Mutating a minibinder against a Leptospira ligase family protein

The starting design is a helical minibinder of 64 residues, modelled against a biotin/lipoate A/B protein ligase family protein from Leptospira. All structures and binding effects here are computed predictions, and none is an experimental measurement.

Target sequence: MRTFILDQKSIRTPYYNLALEEALAVQLVSGGYSGGVRFWEGPRSIIMGLSEKPELSAGEENRESFLTEFQKRRIPKKPSATDPVYLARRASGGGTVVHEPGWNLNFSLFVSLEAKPELYPVANSYNIFLGLISSALNRQGLKTKCKGKSDLALELSPDVWKKISGNAQFRKKNCIVQHGTLILDPRLIPLVSDLLPHPPEEPEYRKGRTHEEFVTSLPTSFSPGKFKQDLSLLFADYLGVEILGTETDPSFFRNVRKAADRLFQEKYSDLGYILGE

Starting design: MSEEEFARAVDRVLRRLAREDIEAYIELRELMHDALVADDDEYEESVEEVREFMSEHGFGGFLE

Predicted starting complex, target first:
């Protein structure tokens, strides 16, 4: 069974990162892959869910700053310190997230629905994926569990649970993708409040709390490297292999890169897609 | 050297580093993973970073 692992160090713009993610998904099954995992970071960015309106979710100021720069200039694949905050639209539903390099870690889990048909029901797929992610966190002594449909929360005390991971999913070409973030640095929390006009979508368990009362970062004892290792081993076991990505298939990755460039040019860097027009 | 031959060479070095030098293993793995998904404009440069890392760490012979 073919599997992949991608632990990326280089940071690309959200337009390339999201294009690459969808490219991996659309190539997975035809490439003979049963699944894979990707760990990645994005530059400072506002990432909207598929159905969100930029003027409401990101705010008019961020929308106009983005347009001022990018209606005259091509959207780049590599970030620049002189660019404004990037505004992008992902392929999955749900609320807006903010990315900041070093302050959050992004992960993407890819599975062939031919290999794992139990993932077809949406609720079952969330239970399985969030269970794997929570198990990896628990291996570092962090008591976490699913809250709402798609969140992981950390227990700070018996009556206090705060969100440390938001997740969403999409499906393409019989591949399911679960993607999400881990909040690594407490500075991300006020950054979200500063950049966005209102907190993202509020699930019932939020109970009217402010953003700072609802969300927390993982503790300084948390090791991202150990998390990547533990999640990869748990996911390999779920897929029925000993280790992910034991051999590199260059033809698969050539096809992924070609699809990513097409998706970047035609979808993720297209102002009509980003702005919902 | 073909992309297939290159990938096999890097995979052999990664297996050795996983047992001998975990910091070097992590860095080489990240460089290789970046190269696998680099766009056309950056692909050759990304591969060269992998080659340079391997040479600096004494594995240039695997790239013959």
């Amino acid at each position: 069974m073919r599997t992949f692992i991608l632990d990326q160090k280089s940071i690309r713009t959200p337009y390339y990162n999201l294009a690459l993610e969808e490219a991996l998904a659309v190539q997975l099954v035809s490439g003979g892959y049963s699944g894979g995992v990707r760990f990645w970071e994005g530059p400072r960015s506002i990432i909207m869910g598929l159905s969100e309106k930029p003027e409401l979710s990101a705010g008019e100021e961020n929308r106009e700053s983005f347009l001022t720069e990018f209606q005259k200039r091509r959207i780049p694949k590599k970030p620049s310190a002189t660019d404004p905050v990037y505004l992008a639209r992902r392929a999955s539903g749900g609320g807006t997230v903010v990315h900041e390099p070093g302050w959050n870690l992004n992960f993407s889990l890819f599975v062939s629905l031919e290999a794992k048909p139990e993932l077809y029901p949406v609720a079952n797929s969330y239970n399985i994926f969030l269970g794997l992610i929570s198990s990896a966190l628990n291996r570092q002594g962090l008591k976490t569990k699913c809250k709402g449909k798609s969140d992981l929360a950390l227990e700070l005390s018996p009556d206090v649970w705060k969100k440390i991971s938001g997740n969403a999913q999409f499906r393409k070409k019989n591949c399911i993708v679960q993607h999400g973030t881990l909040i690594l640095d407490p500075r991300l929390i006020p950054l979200v409040s500063d950049l966005l006009p209102h907190p993202p979508e509020e699930p019932e368990y939020r109970k009217g709390r402010t953003h700072e009362e609802f969300v927390t970062s993982l503790p300084t004892s948390f090791s991202p490297g150990k998390f990547k290792q533990d999640l990869s081993l748990l996911f390999a076991d779920y897929l029925g292999v000993e280790i992910l990505g034991t051999e590199t298939d260059p033809s698969f990755f050539r096809n992924v890169r070609k699809a990513a460039d097409r998706l970047f040019q035609e979808k993720y860097s297209d102002l009509g897609y980003i702005l919902g027009e | 050297m073909s992309e297939e031959e290159f990938a096999r060479a890097v995979d052999r070095v990664l297996r050795r580093l996983a047992r001998e030098d975990i910091e070097a293993y992590i860095e080489l793995r990240e460089l290789m993973h970046d190269a696998l998904v680099a766009d056309d404009d950056e692909y050759e440069e990304s591969v060269e970073e992998v080659r340079e890392f391997m040479s600096e760490h004494g594995f240039g012979g695997f790239l013959e």

The binder's first helix lies against target T248, P250, R254 and R257. Its second helix runs along the target strand from I5 to Q8 and the loop after it, and also meets target L20 and F253. The following binder loop reaches target Y16, K77 and K78, and the third helix touches R257. Each design is made from the running best and compared with it.

1. Q: Does E3I make the binder stick better to the target? A: No, predicted binding is far worse. Binder E3, in the first helix, rests against target R254 and forms salt bridges with R254 and R257. Isoleucine cannot pair with these arginines, which probably matters, but the design has no reliable pose in which to check.

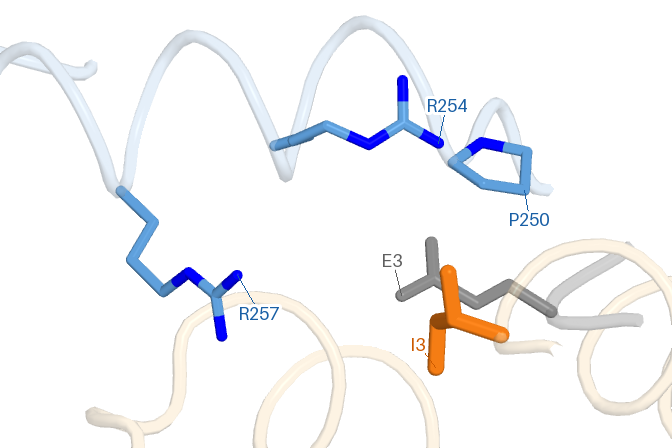
E3I beside target P250, R254 and R257, with the old side chain gray, the new one orange and target residues blue. The close-ups each come from a single predicted structure, whose polar contacts are dashed; the text follows the consensus of the predictions, so the two can differ.

2. Q: Could E3W cost the binder some of its grip? A: Yes, the predicted grip loosens greatly. Tryptophan can stack on arginine, but it lacks the charge that binder E3 offers target R254 and R257. Again the model cannot place the binder with confidence. Two different hydrophobic replacements now suggest that this position needs an acid.

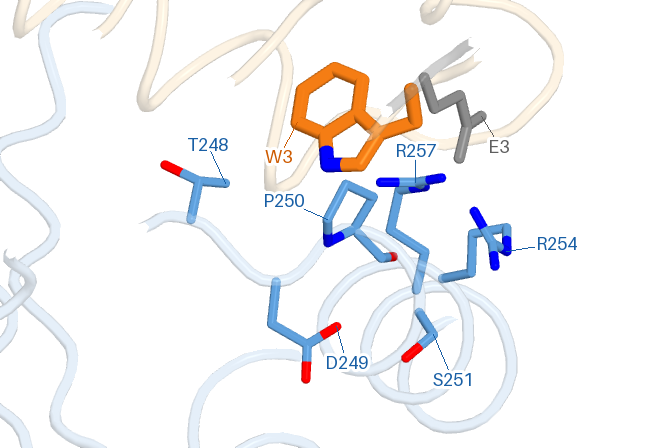
E3W laid onto the earlier design's pose, near target P250, R254 and R257.

3. Q: Should the design with E30Q and A38K be considered a downgrade? A: No, it is a predicted upgrade and becomes the running best. Binder E30, in the second helix, touches target K9 but sits near the like-charged D7. Neutral Q30 packs against D7, plausibly relieving repulsion. In the binder's loop, A38 only grazes target Y16 and R257, and K38 only grazes S10, R12 and R257. This design alone cannot divide the credit between the mutations.

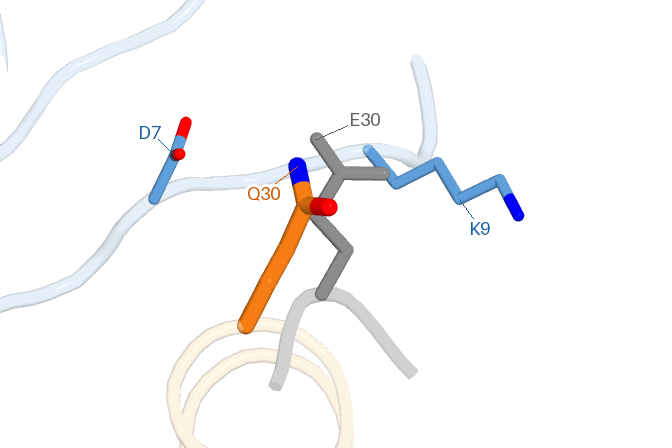
E30Q with target D7 and K9.

4. Q: Is the H33N design predicted to be the better binder? A: No, it is predicted to be far worse. In the running best, second-helix H33 hydrogen-bonds to the backbone of target I5 and G245 and packs against I5, L6 and G245. The shorter asparagine keeps the I5 bond and touches L6 and F253, but lets go of G245. That lost reach may explain the drop in this setting.

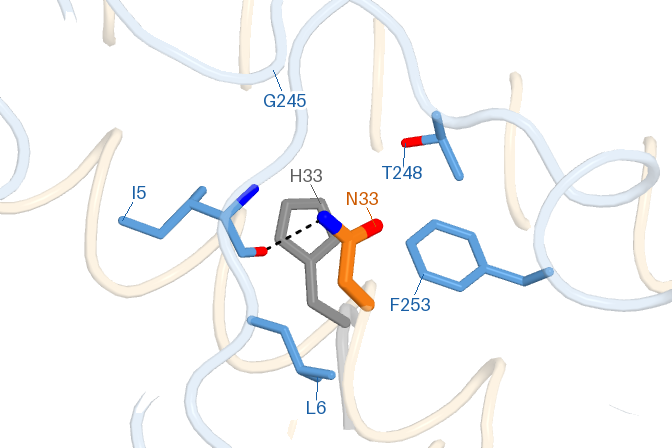
H33N among target I5, L6, G245 and F253.

5. Q: What's the binding verdict on D39S? A: Favorable: binding is predicted to be stronger, and the mutation is carried forward. Binder loop residue D39 forms a salt bridge with target K77 but lies near the acidic D261. S39 packs against target Y16 and K77, and its backbone hydrogen-bonds to Y16. Shedding the repulsion while settling against Y16 seems to be worth more than the salt bridge.

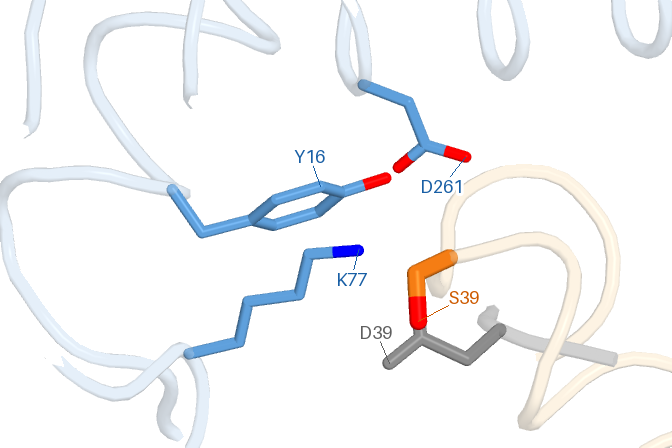
D39S with target Y16, K77 and D261.

6. Q: Do V37Q and D40Y together help the binder stick? A: No, they make predicted binding far worse. Binder V37, in the second helix, nestles against target L6, Q8, L20 and F253. Q37 hydrogen-bonds to target R38 but loses F253 and brings a polar amide into a largely hydrophobic patch. In the binder's loop, Y40 gives up the salt bridge from D40 to target R257 and hardly meets the target. Either change could be responsible.

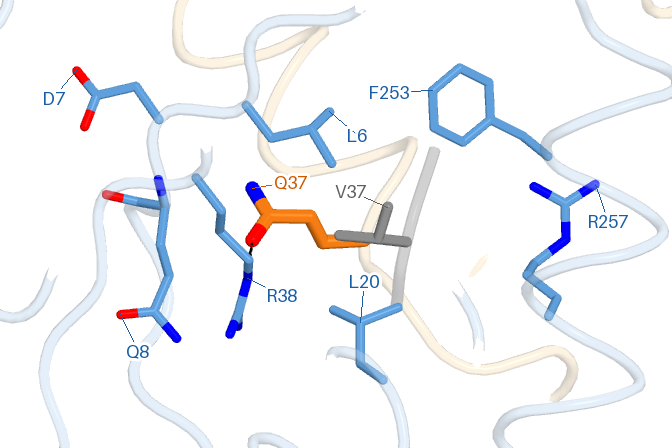
V37Q with target L6, Q8, L20, R38 and F253.

7. Q: Could K38A weaken the binder's hold? A: No, the predicted hold tightens, giving a new running best. Binder K38 now hydrogen-bonds to target S10 but presses against the positively charged R12. Restoring alanine leaves little contact and presumably removes that repulsion, while binder D40 trades target R257 for K77. The result also suggests that E30Q drove the gain in design 3.

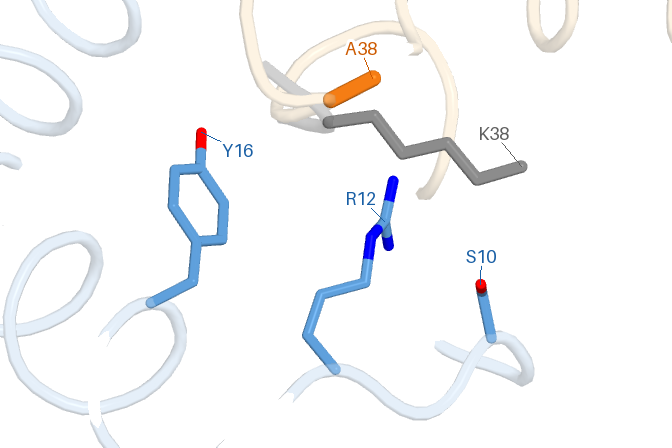
K38A near target S10, R12 and Y16.

8. Q: Is the design with H33I and S39V a downgrade from the running best? A: Yes, a large predicted downgrade. Binder H33 now hydrogen-bonds to the backbone of target I5 and D7, which isoleucine's side chain cannot do, and I33 touches only L6. Binder V39 contacts target R12, Y16, K77 and K78 but loses the backbone bond that S39 makes to Y16. Lost hydrogen bonding is a plausible cause, though the two mutations cannot be separated.

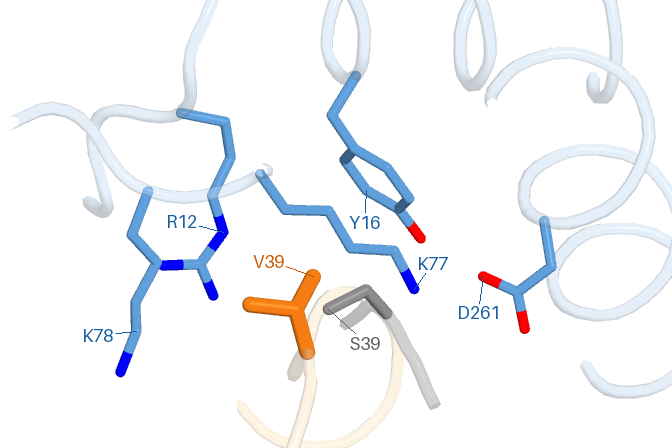
S39V with target R12, Y16, K77 and K78.

9. Q: Is the design with L36F and Y43M predicted to bind better? A: No, far worse. Like the leucine it replaces in the second helix, binder F36 packs against target T248 and F253 and keeps a backbone bond to R257. In the third helix, M43 leans on target R257 as Y43 does. Elsewhere, binder D34 loses target Q8, and binder D40 loses K77 and D261. The mutated residues' own contacts do not explain the result.

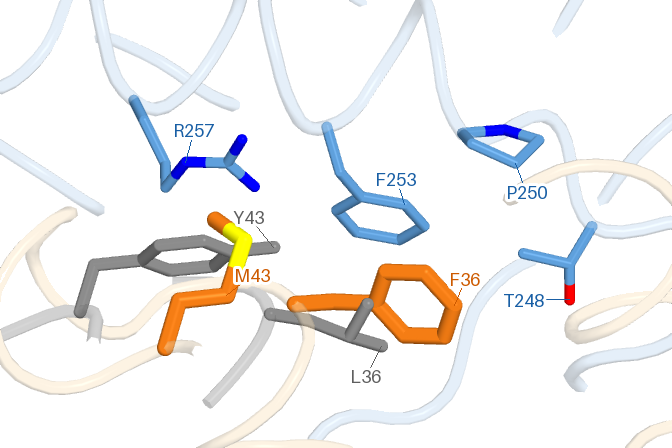
L36F and Y43M with target T248, F253 and R257.

10. Q: What's the binding verdict on D34Q? A: Unfavorable: predicted binding is much weaker. Binder D34, in the second helix, hydrogen-bonds to target Q8 and the backbone of K9 and S10. Q34 keeps only its bonds to S10. A short carboxylate is well suited to accepting bonds from a loop's backbone amides, and the longer, neutral glutamine probably fits that arrangement less well.

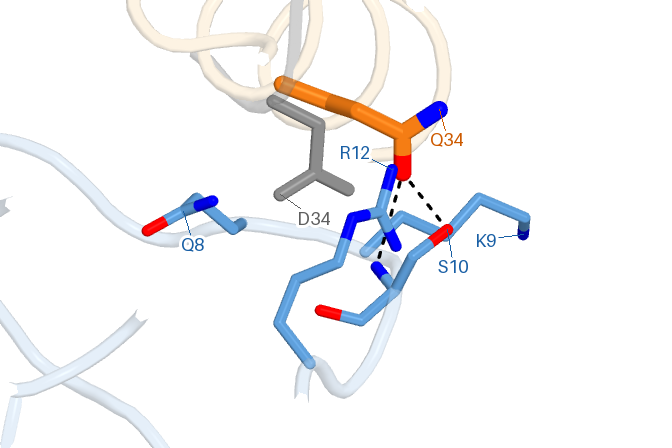
D34Q beside target Q8, K9 and S10.

11. Q: Does S39F make the binder stick better? A: No, it sharply worsens predicted binding. Binder F39 still touches target Y16 and K77, but the backbone bond to Y16 disappears, as it does with valine in design 8. Neighboring binder D40 also loses its links to target K77 and D261. The bulky ring may push the loop out of position.

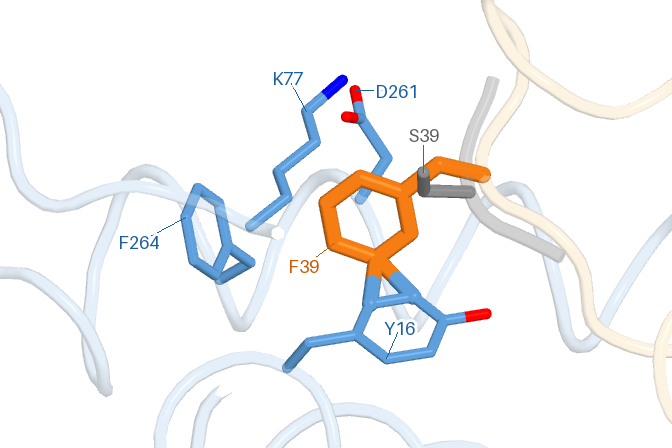
S39F with target Y16, K77 and D261.

12. Q: Could A38L cost the binder some grip? A: No, the predicted grip stays about as before, and the running best keeps alanine. Binder A38 scarcely reaches the target, whereas L38 packs against target R12 without clear benefit. Since a sizeable neutral residue is tolerated, lysine's drawback here is more likely charge than bulk.

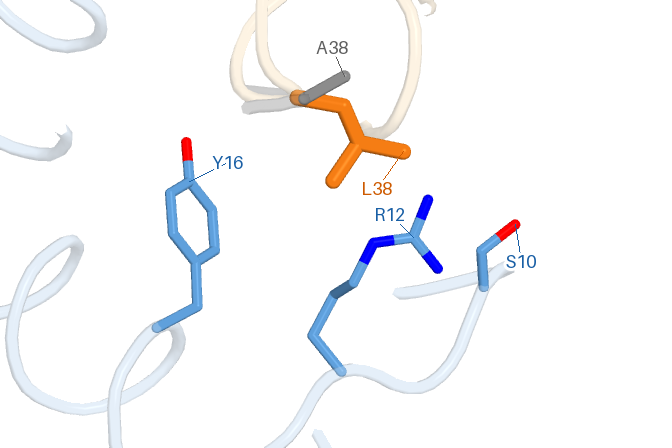
A38L near target S10, R12 and Y16.

13. Q: Should the design with V37W and S46Q count as a downgrade? A: Yes, the predicted downgrade is large. Binder W37 retains target L6, L20 and F253 and adds V256, but loses valine's backbone bond to Y16. The pose shifts, breaking the salt bridges from binder E3 to target R257 and from binder E4 to R254. Binder position 46, in the third helix, has no lasting target contact with either residue. Tryptophan's bulk is the likelier cause, although it is not tested alone.

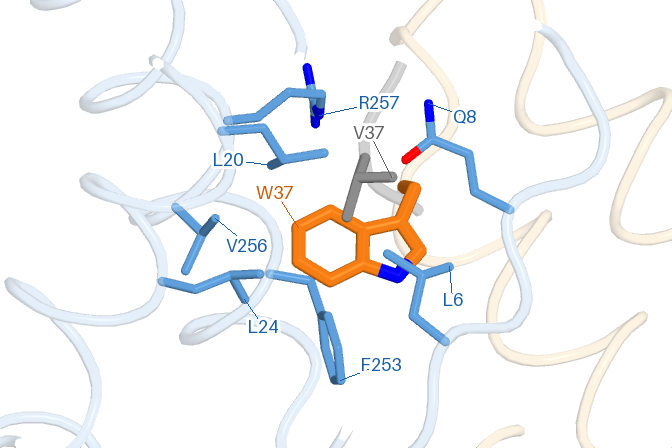
V37W among target L6, L20, F253 and V256.

14. Q: Is H33N, made on the present running best, predicted to bind better? A: No, it is predicted to be comparable and is not kept. Binder N33 preserves histidine's hydrogen bonds to the backbone of target I5 and D7 and still touches L6. In design 4, where binder positions 38 and 39 differ, it keeps only the I5 bond. Asparagine appears adequate when the surrounding pose lets it replace histidine's bonds.

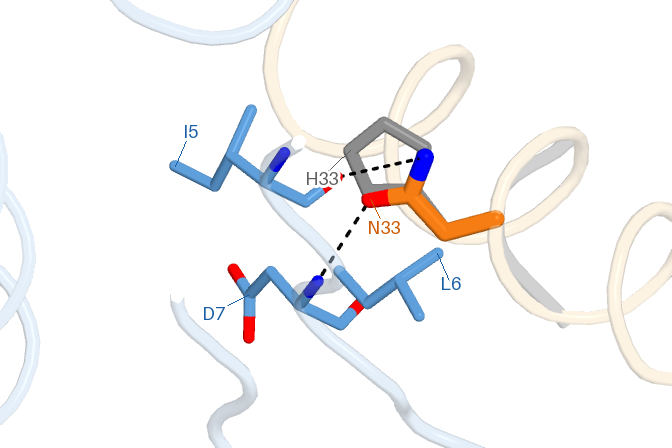
H33N with target I5, L6 and D7.

15. Q: What's the binding verdict on E3D? A: Indifferent: no real change is predicted, so E3 stays. The shorter binder D3 loses the salt bridge to target R257 but keeps the one to R254 and touches P250. Alongside designs 1 and 2, this suggests that negative charge near R254 matters more than side-chain length.

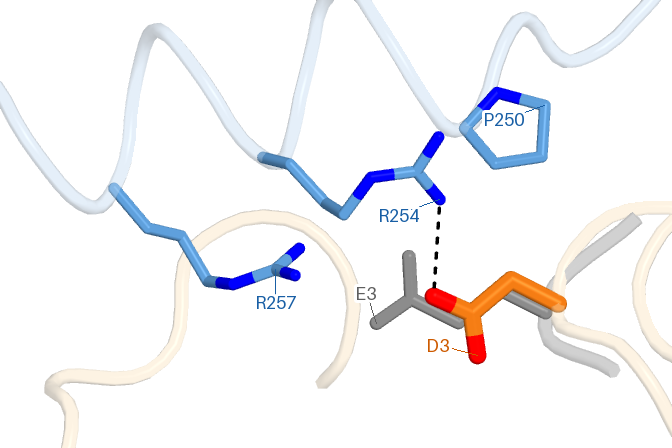
E3D with target P250, R254 and R257.

16. Q: Does L36R help the binder stick to the target? A: No, it makes predicted binding worse. Binder R36 keeps leucine's contact with target F253 and its backbone bond to R257, but no longer packs against T248. Binder D11 also loses its bond to the T248 backbone. A long, charged side chain probably fills this nonpolar spot less snugly.

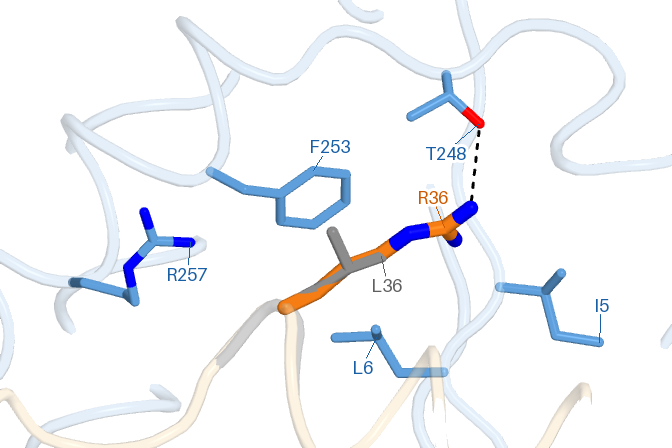
L36R with target T248, F253 and R257.

17. Q: Could H33R loosen the binder's grip? A: Yes, the predicted grip is far looser. Binder R33 hydrogen-bonds to target T248 and the backbone of G245, abandoning histidine's contacts with I5, L6 and D7. Arginine seems too long to stay against the strand, and its new bonds apparently do not compensate.

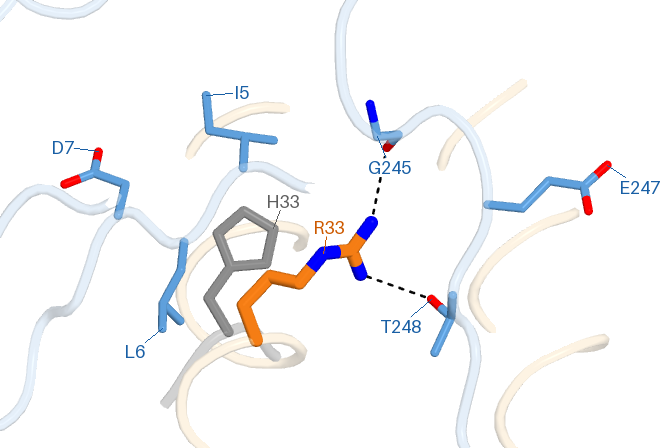
H33R with target I5, L6, D7, G245 and T248.

The overall best is design 7, which differs from the start by E30Q and D39S. It is predicted to bind far better than the starting design, with a confidently modelled interface.

Final design: MSEEEFARAVDRVLRRLAREDIEAYIELRQLMHDALVASDDEYEESVEEVREFMSEHGFGGFLE

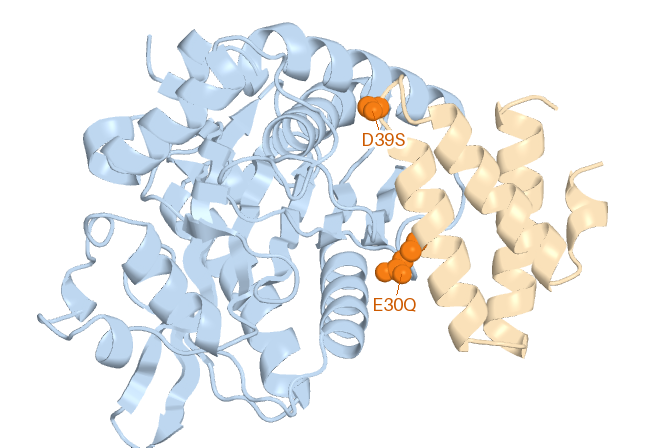
The whole final complex, with the target pale blue, the binder pale orange and the side chains that differ from the start as orange spheres.

The predictions favor an acid at binder position 3, facing target R254, and a compact hydrogen-bonding residue at 33, against the backbone of target I5 and D7. Histidine is the safer choice there, since asparagine depends on its setting. They favor aspartate at binder 34 for the target's Q8 to S10 stretch. Binder L36 and V37 supply modestly sized hydrophobic groups for target L6, L20, T248 and F253, though the evidence against aromatics at these positions, and against glutamine at 37, comes only from paired mutations.

Around these anchors, the predictions favor neutral residues: glutamine at binder 30 beside target D7, alanine or leucine at 38 near target R12, and serine at 39 against target Y16. They argue against hydrophobic residues at binder 3, arginine at 33 or 36, bulk at 39, and charges at 30, 38 or 39 that match the nearby target residue.